Side-chain substitutions in a minibinder for a Bacillota DUF2922 domain-containing protein

The starting design is a 75-residue minibinder: MTELERRLERAAMELAEALRVRIEDESPRNNPAIALDLVRLVFRLAGDVDRERVDRRLREFLRIAREVEEERRRR

Its target is a DUF2922 domain-containing protein from Bacillota, or possibly one domain of it: MANSRLEMIFKNQLDKRTTISIDNPRDDLTDMEVSTAMNEIILKNIFNSSGGDLVAIAGARIVTTNVQELNIA

A model of the two together, with the target as the first chain:
């Protein structure tokens, strides 16, 4: 069974990375939709971090995990 | 006052759990100014969100936030 999460990676005012993750992203999500959301996060200062405001995009990725059950009993 | 703030923090954590949003190495903050924008953003990105549960948690969070603000104005 596959589990997916969207990881949005930002830089804060201390030039350190902060990652915001969302479980179960839409399977039809486009790069443009993610970029738009990340810019909105910066513009509206939706999240605080211990390093100050999020000020730049550092990257984004979809992480998928697969699980294979083994027959051991 | 401190009890109201603890209730607000718990409501914020329950909202974040319903949204399935995490910030790396951070806990959710009880910041009412961003709660509506956060919910809208999650609804645009996520594919299988329990909208009724999120709505319930958001309404509770906002109600408690108003109580905290009113308590602060009285004192």

The binder's first strand and its flanking residues form backbone hydrogen bonds with target T19, S21 and D23, while binder V21 and I23 rest on target F47. The second helix lays L38, L41 and L45 across a hydrophobic target surface that includes I22, A37, I41 and I46, and binder R44 forms a salt bridge with target E40. All structures and outcomes here are computed, and none is measured in a laboratory. Each variant is built on and compared with the reference, the best design so far.

What happens with R22->H, in the binder's first strand?

Result: Predicted affinity is about the same. Histidine keeps the backbone hydrogen bond with target S21 and adds a hydrogen bond to target D23, but this brings no clear benefit. The starting design remains the reference.

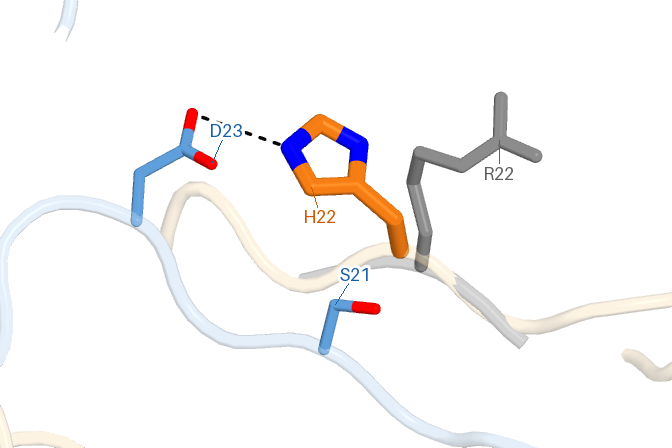
R22->H beside target S21 and D23, with the old side chain in gray, the new one in orange and target residues in blue. The close-ups each come from a single predicted structure, whose polar contacts are dashed; the text follows the consensus of the predictions, so the two can differ.

How does A46->Y, in the loop after the second helix, affect the design?

Result: Predicted affinity is much lower. Alanine only grazes the target stretch from I22 to R26, and with tyrosine the binder cannot be placed reliably. A large, rigid ring probably has too little room here.

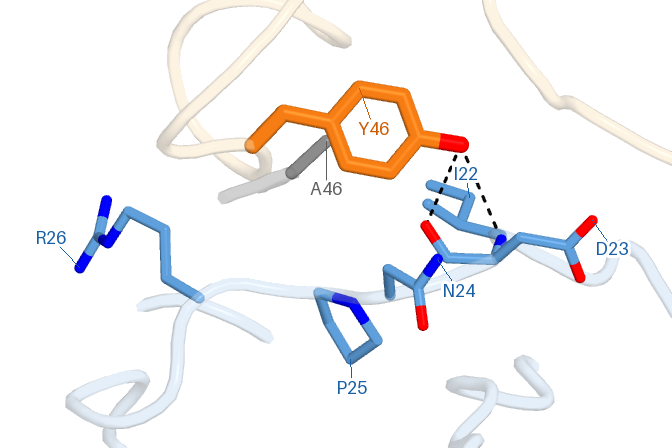
A46->Y beside target I22 through R26.

What does R22->P do in the first strand?

Result: Predicted binding hardly changes. Proline lacks an amide hydrogen, and it rests against target S21 without the former backbone bond. The neighboring backbone bonds to target T19 and D23 also go, as does binder I23's contact with target F47. New contacts may compensate: binder E26 meets target T18, and binder S27 forms a backbone bond with target N48.

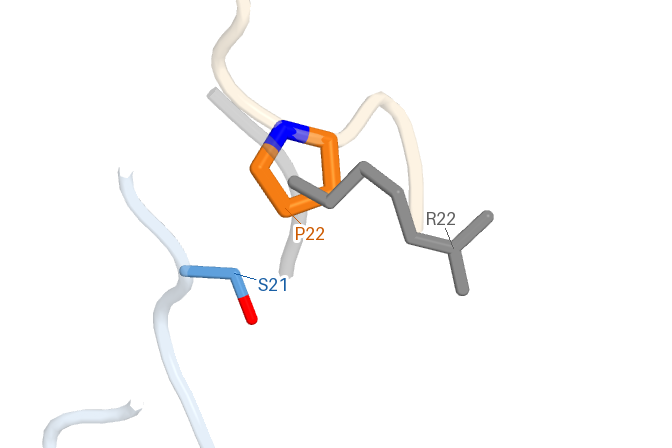
R22->P next to target S21.

How does the second helix take L41->R?

Result: The substitution is predicted to impair binding severely. Leucine lies against target A37 and I41, whereas the arginine variant has no dependable modelled position. The likely cause is the cost of burying a charge against a nonpolar patch.

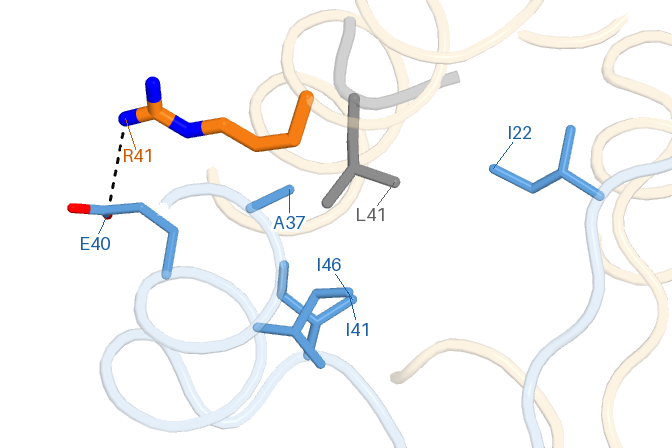
L41->R among target I22, A37, E40, I41 and I46.

What follows from L38->V/D48->N, in the second helix and the loop beyond it?

Result: Predicted affinity holds level. The shorter valine loses target I46 but still reaches target F47, and binder position 48 only brushes target N24 either way. Elsewhere, binder I23 gains packing with target I20, while binder R22 approaches the like-charged target R5. These gains and losses may cancel.

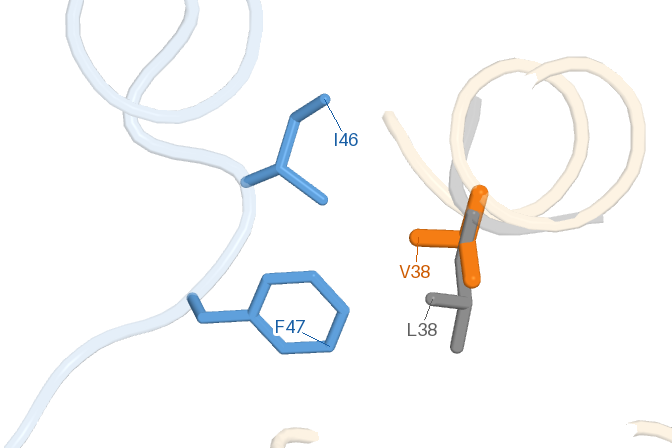
L38->V with target I46 and F47.

What is the effect of R22->L, in the first strand?

Result: There is no appreciable change in predicted affinity. Leucine retains the backbone bond with target S21, which suggests that strand pairing does not need arginine's charge. Other binder residues gain contacts with target I20, N48 and S49, while binder D37 slips off target I46.

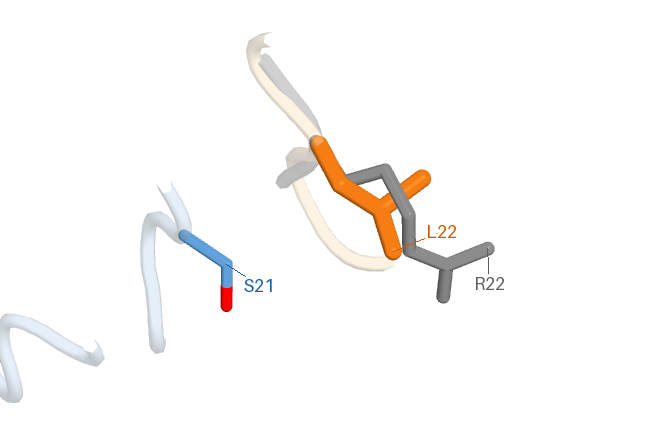
R22->L next to target S21.

How does R22->W/I34->W, in the first strand and the loop before the second helix, compare?

Result: The pair is predicted to leave binding much as it is. Binder W22 keeps the backbone bond with target S21 and also leans on that residue. Binder W34 covers target I46, as isoleucine does. The added bulk fits but finds no new partner.

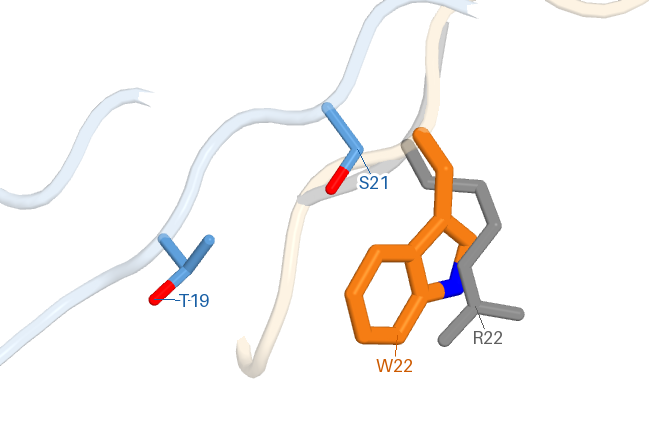
R22->W near target T19 and S21.

What comes of V42->K/L45->I, both in the second helix?

Result: Predicted affinity is far lower, and no reliable complex emerges. In the reference, binder V42 lightly touches target I22, while binder L45 nestles among target M8, I22, L29 and A37. Lysine may bring charge too near this hydrophobic patch, or beta-branched isoleucine may fit it poorly. Neither substitution is tested alone.

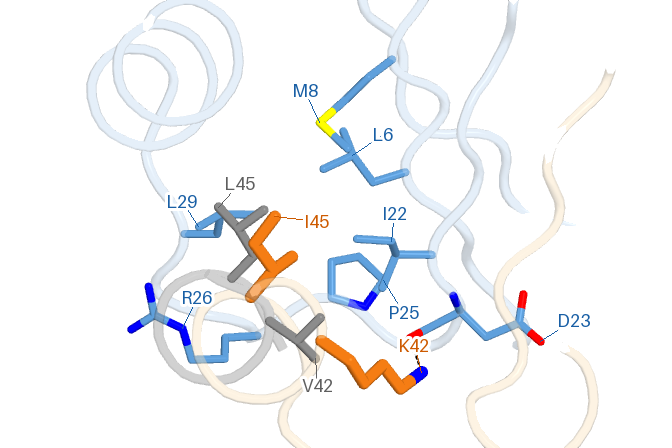
V42->K/L45->I with target residues including M8, I22 and L29.

What about A46->I, in the loop after the second helix?

Result: Predicted affinity is essentially unchanged. Like alanine, isoleucine only skims target I22 through R26, and binder R20 gains hydrogen bonds to the backbone of target D23 and N24. Binder position 46 apparently has room for a moderately larger aliphatic side chain.

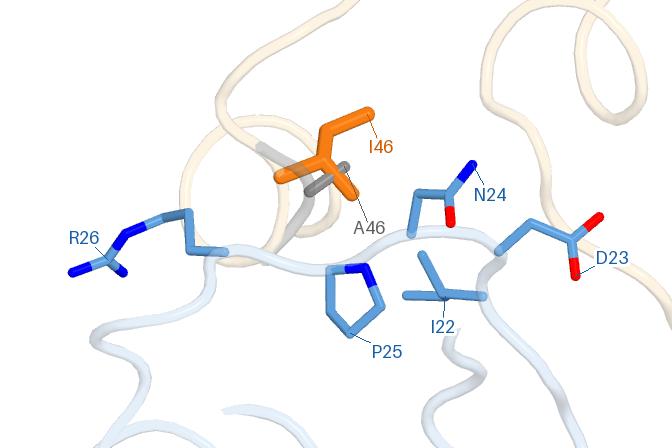
A46->I beside target I22 through R26.

How does the design respond to R44->D/A46->W, around the end of the second helix?

Result: This variant is predicted to impair binding greatly, and its placement is uncertain. Aspartate puts a negative charge where arginine pairs with target E40, and tryptophan puts a large ring where alanine skirts target I22 through R26. Crowding would agree with the tyrosine result, though either substitution could contribute.

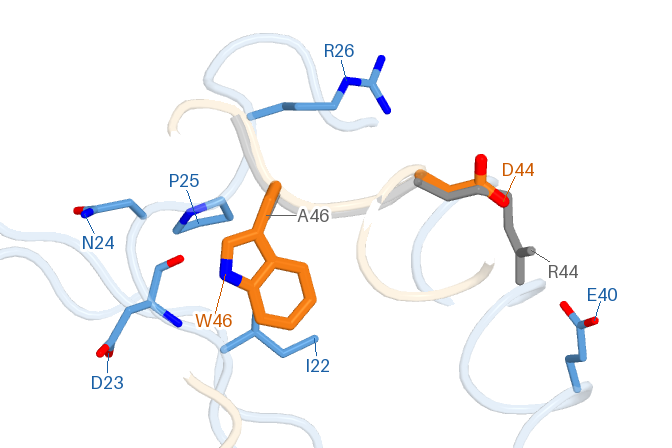
R44->D/A46->W with target I22 through R26 and E40.

What does E24->Q do, just after the first strand?

Result: Predicted binding stays about level. Glutamate lies against target T19 and shares a backbone bond with it, whereas glutamine makes only glancing contact with target R17, T18 and T19. The contacts do not explain why this loss costs so little.

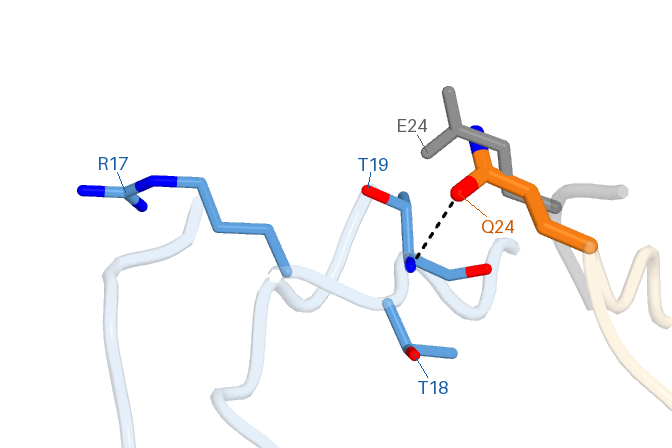
E24->Q near target R17, T18 and T19.

How does A46->H fare in the loop after the second helix?

Result: Predicted affinity is lower. Unlike alanine, histidine presses on target I22 and D23 and hydrogen-bonds to the latter's backbone. Farther off, binder E26 shifts its contacts toward target T18 and S49, and binder D37 loses target I46. Since isoleucine is tolerated, the trouble may be a rigid ring that nudges the binder out of position.

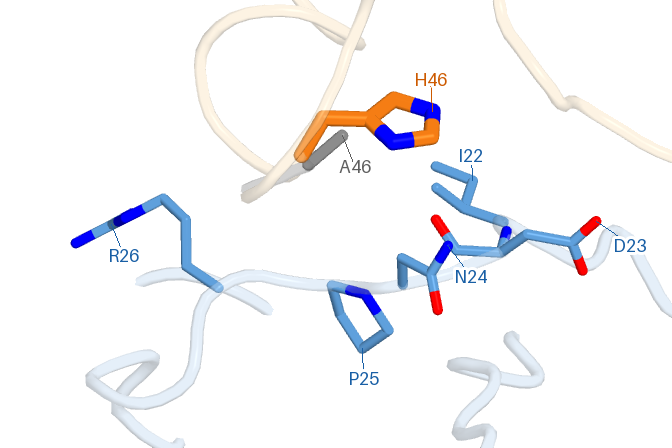
A46->H beside target I22 through R26.

What happens with N30->V/I34->R, in the second strand and the loop that follows?

Result: Predicted affinity is much higher, and this variant becomes the reference. Asparagine has no lasting target contact, but valine, a good strand former, settles on target F47. Arginine keeps isoleucine's contact with target I46, lies along target K44 and hydrogen-bonds to the K44 backbone. Among other shifts, binder E24 bonds to target S21, binder P28 meets target T18, and binder L45 loses target M8. Both the hydrophobic cover and the new bonds may help, so neither substitution takes sole credit.

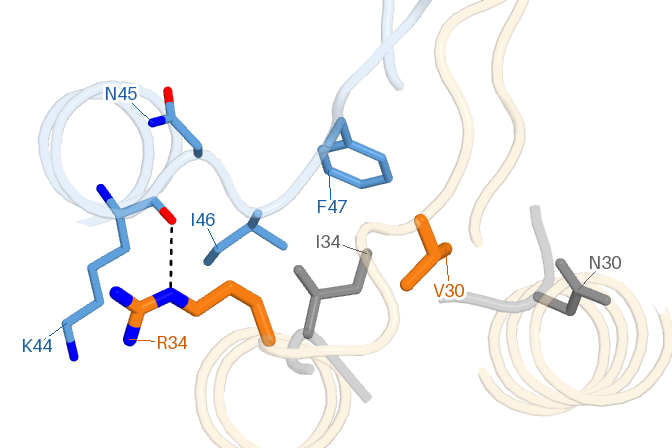
N30->V/I34->R with target K44, N45, I46 and F47.

What is the effect of R20->G, in the loop leading into the first strand?

Result: Glycine is predicted to improve binding and is carried forward. In the reference, arginine lies against target D23 and forms a salt bridge with it. Glycine keeps only the backbone bond to that residue, so the contacts do not account for the gain. Its conformational freedom may let the loop enter the strand with less strain.

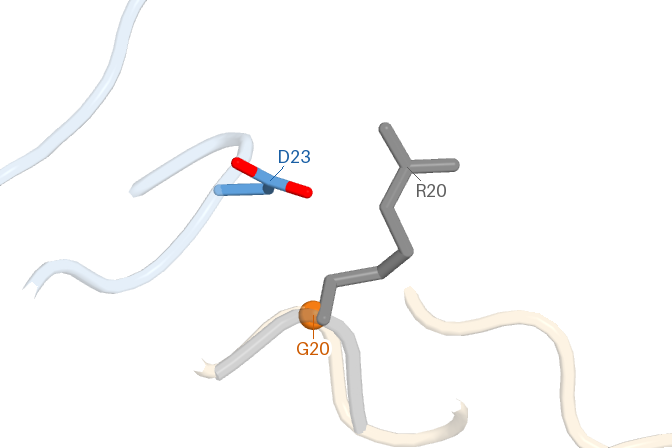
R20->G next to target D23.

How does N31->Y/R44->D, after the second strand and in the second helix, compare?

Result: Predicted affinity is similar, and the reference stands. Tyrosine preserves asparagine's backbone bond with target I46, trades the bond to target N45 for bonds to target N48 and D53, and lies over target F47. Binder D25 also gains bonds to target S50. Aspartate loses the salt bridge with target E40 but keeps its backbone bond to target R26. The effects may offset each other, although aspartate's tolerance here hints that tryptophan is the main problem in R44->D/A46->W.

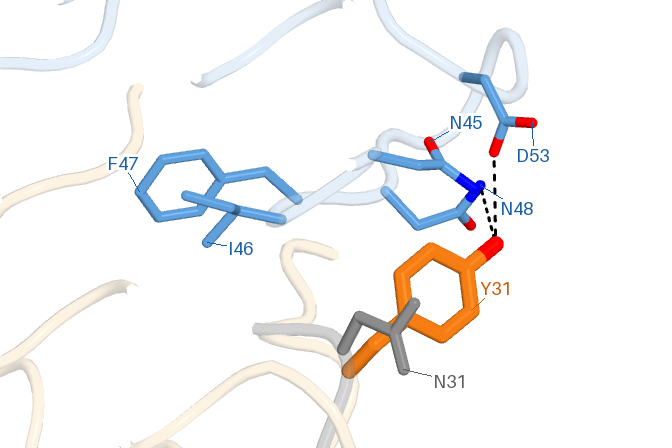
N31->Y among target N45, I46, F47, N48 and D53.

What follows from D37->Q, in the second helix?

Result: Predicted binding barely moves. Aspartate forms a salt bridge with target K44 but also sits near the negative target E40. Neutral glutamine gives up both attraction and repulsion, plausibly an even trade, and still touches target I46. Binder R34 also stops packing against target K44.

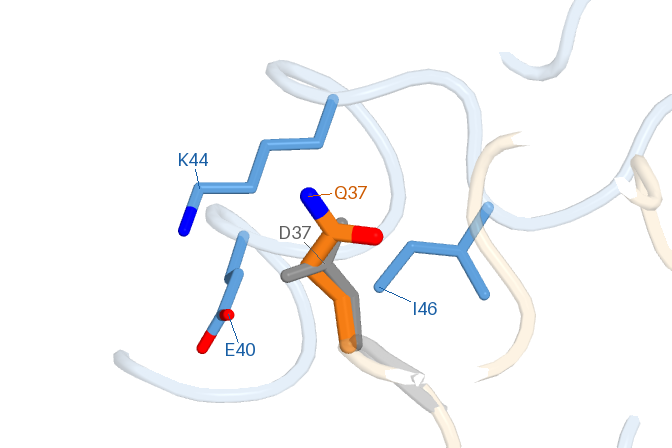
D37->Q with target E40, K44 and I46.

What does R44->H do in the same helix?

Result: The substitution is predicted to be roughly neutral. The salt bridge with target E40 disappears, while the bond from the binder backbone to target R26 persists. Nearby, target K44 loses packing with binder D37 and lies close to the like-charged binder R40. The bridge to target E40 seems dispensable, as exposed ion pairs often are.

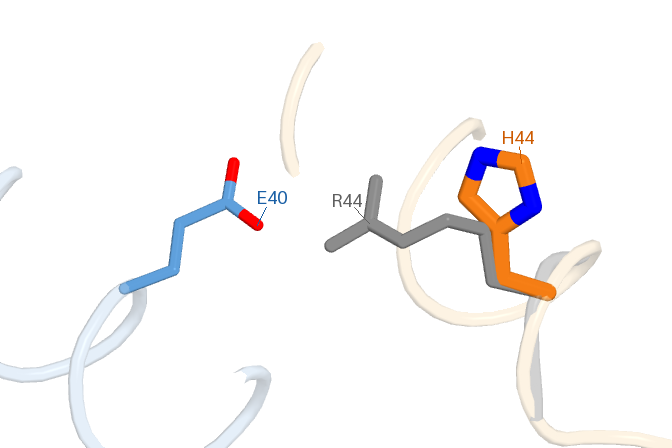
R44->H next to target E40.

How does the second strand take P28->V?

Result: Predicted affinity is higher, and valine joins the reference. Proline touches target T18 and S49, whereas valine turns to target F47. Binder S27 gains a backbone bond with target S50, and binder E24 adds hydrogen bonds to target T19. Replacing proline probably allows a more regular strand while enlarging the hydrophobic cluster around target F47.

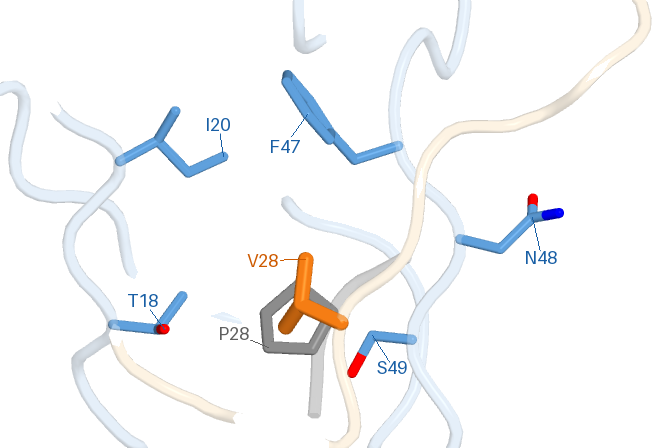
P28->V among target T18, I20, F47, N48 and S49.

What comes of V28->W at that same position?

Result: Predicted affinity is about the same, so valine stays. Tryptophan keeps target F47, spreads over target T18, N48, S49, D53 and L54, and hydrogen-bonds to target T18. However, binder S27 swaps its backbone bond with target S50 for a bond to target S49, and binder N31 loses packing with target F47 and N48. The ring's wider reach seems to come at its neighbors' expense.

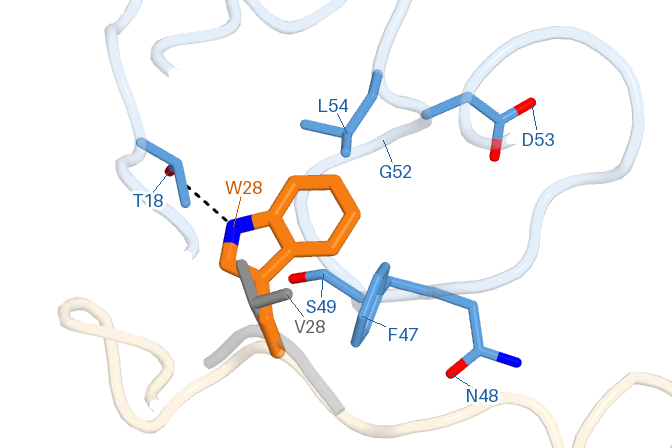
V28->W with target residues including T18, F47, N48, S49, D53 and L54.

The best design overall carries R20->G/P28->V/N30->V/I34->R. Its interface is modelled with confidence, and its predicted affinity is much higher than the starting design's.

Its sequence is: MTELERRLERAAMELAEALGVRIEDESVRVNPARALDLVRLVFRLAGDVDRERVDRRLREFLRIAREVEEERRRR

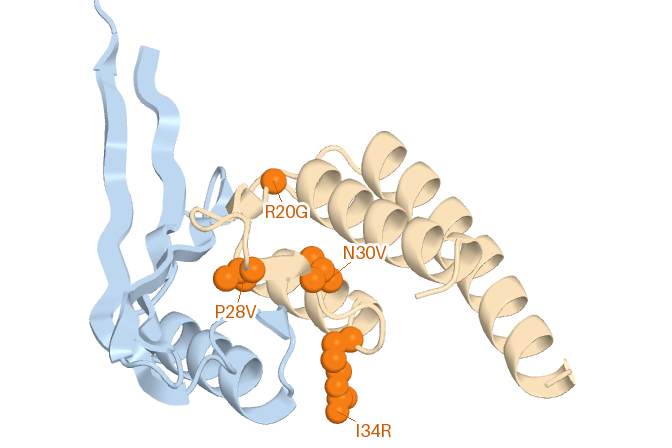
The whole final complex, with the target in pale blue, the binder in pale orange and the side chains that differ from the start as orange spheres.

Against this target, the predictions favor a binder that pairs with exposed backbone and covers the hydrophobic surface beside it. Binder positions 20, 22 and 24 bond to the backbone of target D23, S21 and T19, while positions 27, 29 and 31 do the same with target S50, N48 and I46. Glycine is preferred to arginine at binder position 20, and position 22 accepts very different side chains. Target F47 is best surrounded by compact hydrophobic strand residues, here binder V21, I23, V28 and V30. Arginine at binder position 34, reaching the backbone of target K44, is favored in combination with V30.

On the binder's second helix, the predictions favor keeping the nonpolar L41, V42 and L45 against target I22, L29, A37 and I41, with leucine or valine at binder position 38. The salt bridges from binder positions 37 and 44 each appear optional. The binder changes to avoid are arginine at 41, the V42->K/L45->I pair, and aromatic rings at 46, where alanine or isoleucine fits. Proline at 28 is less favorable than valine, and a bigger side chain that touches more of the target does not by itself raise predicted affinity.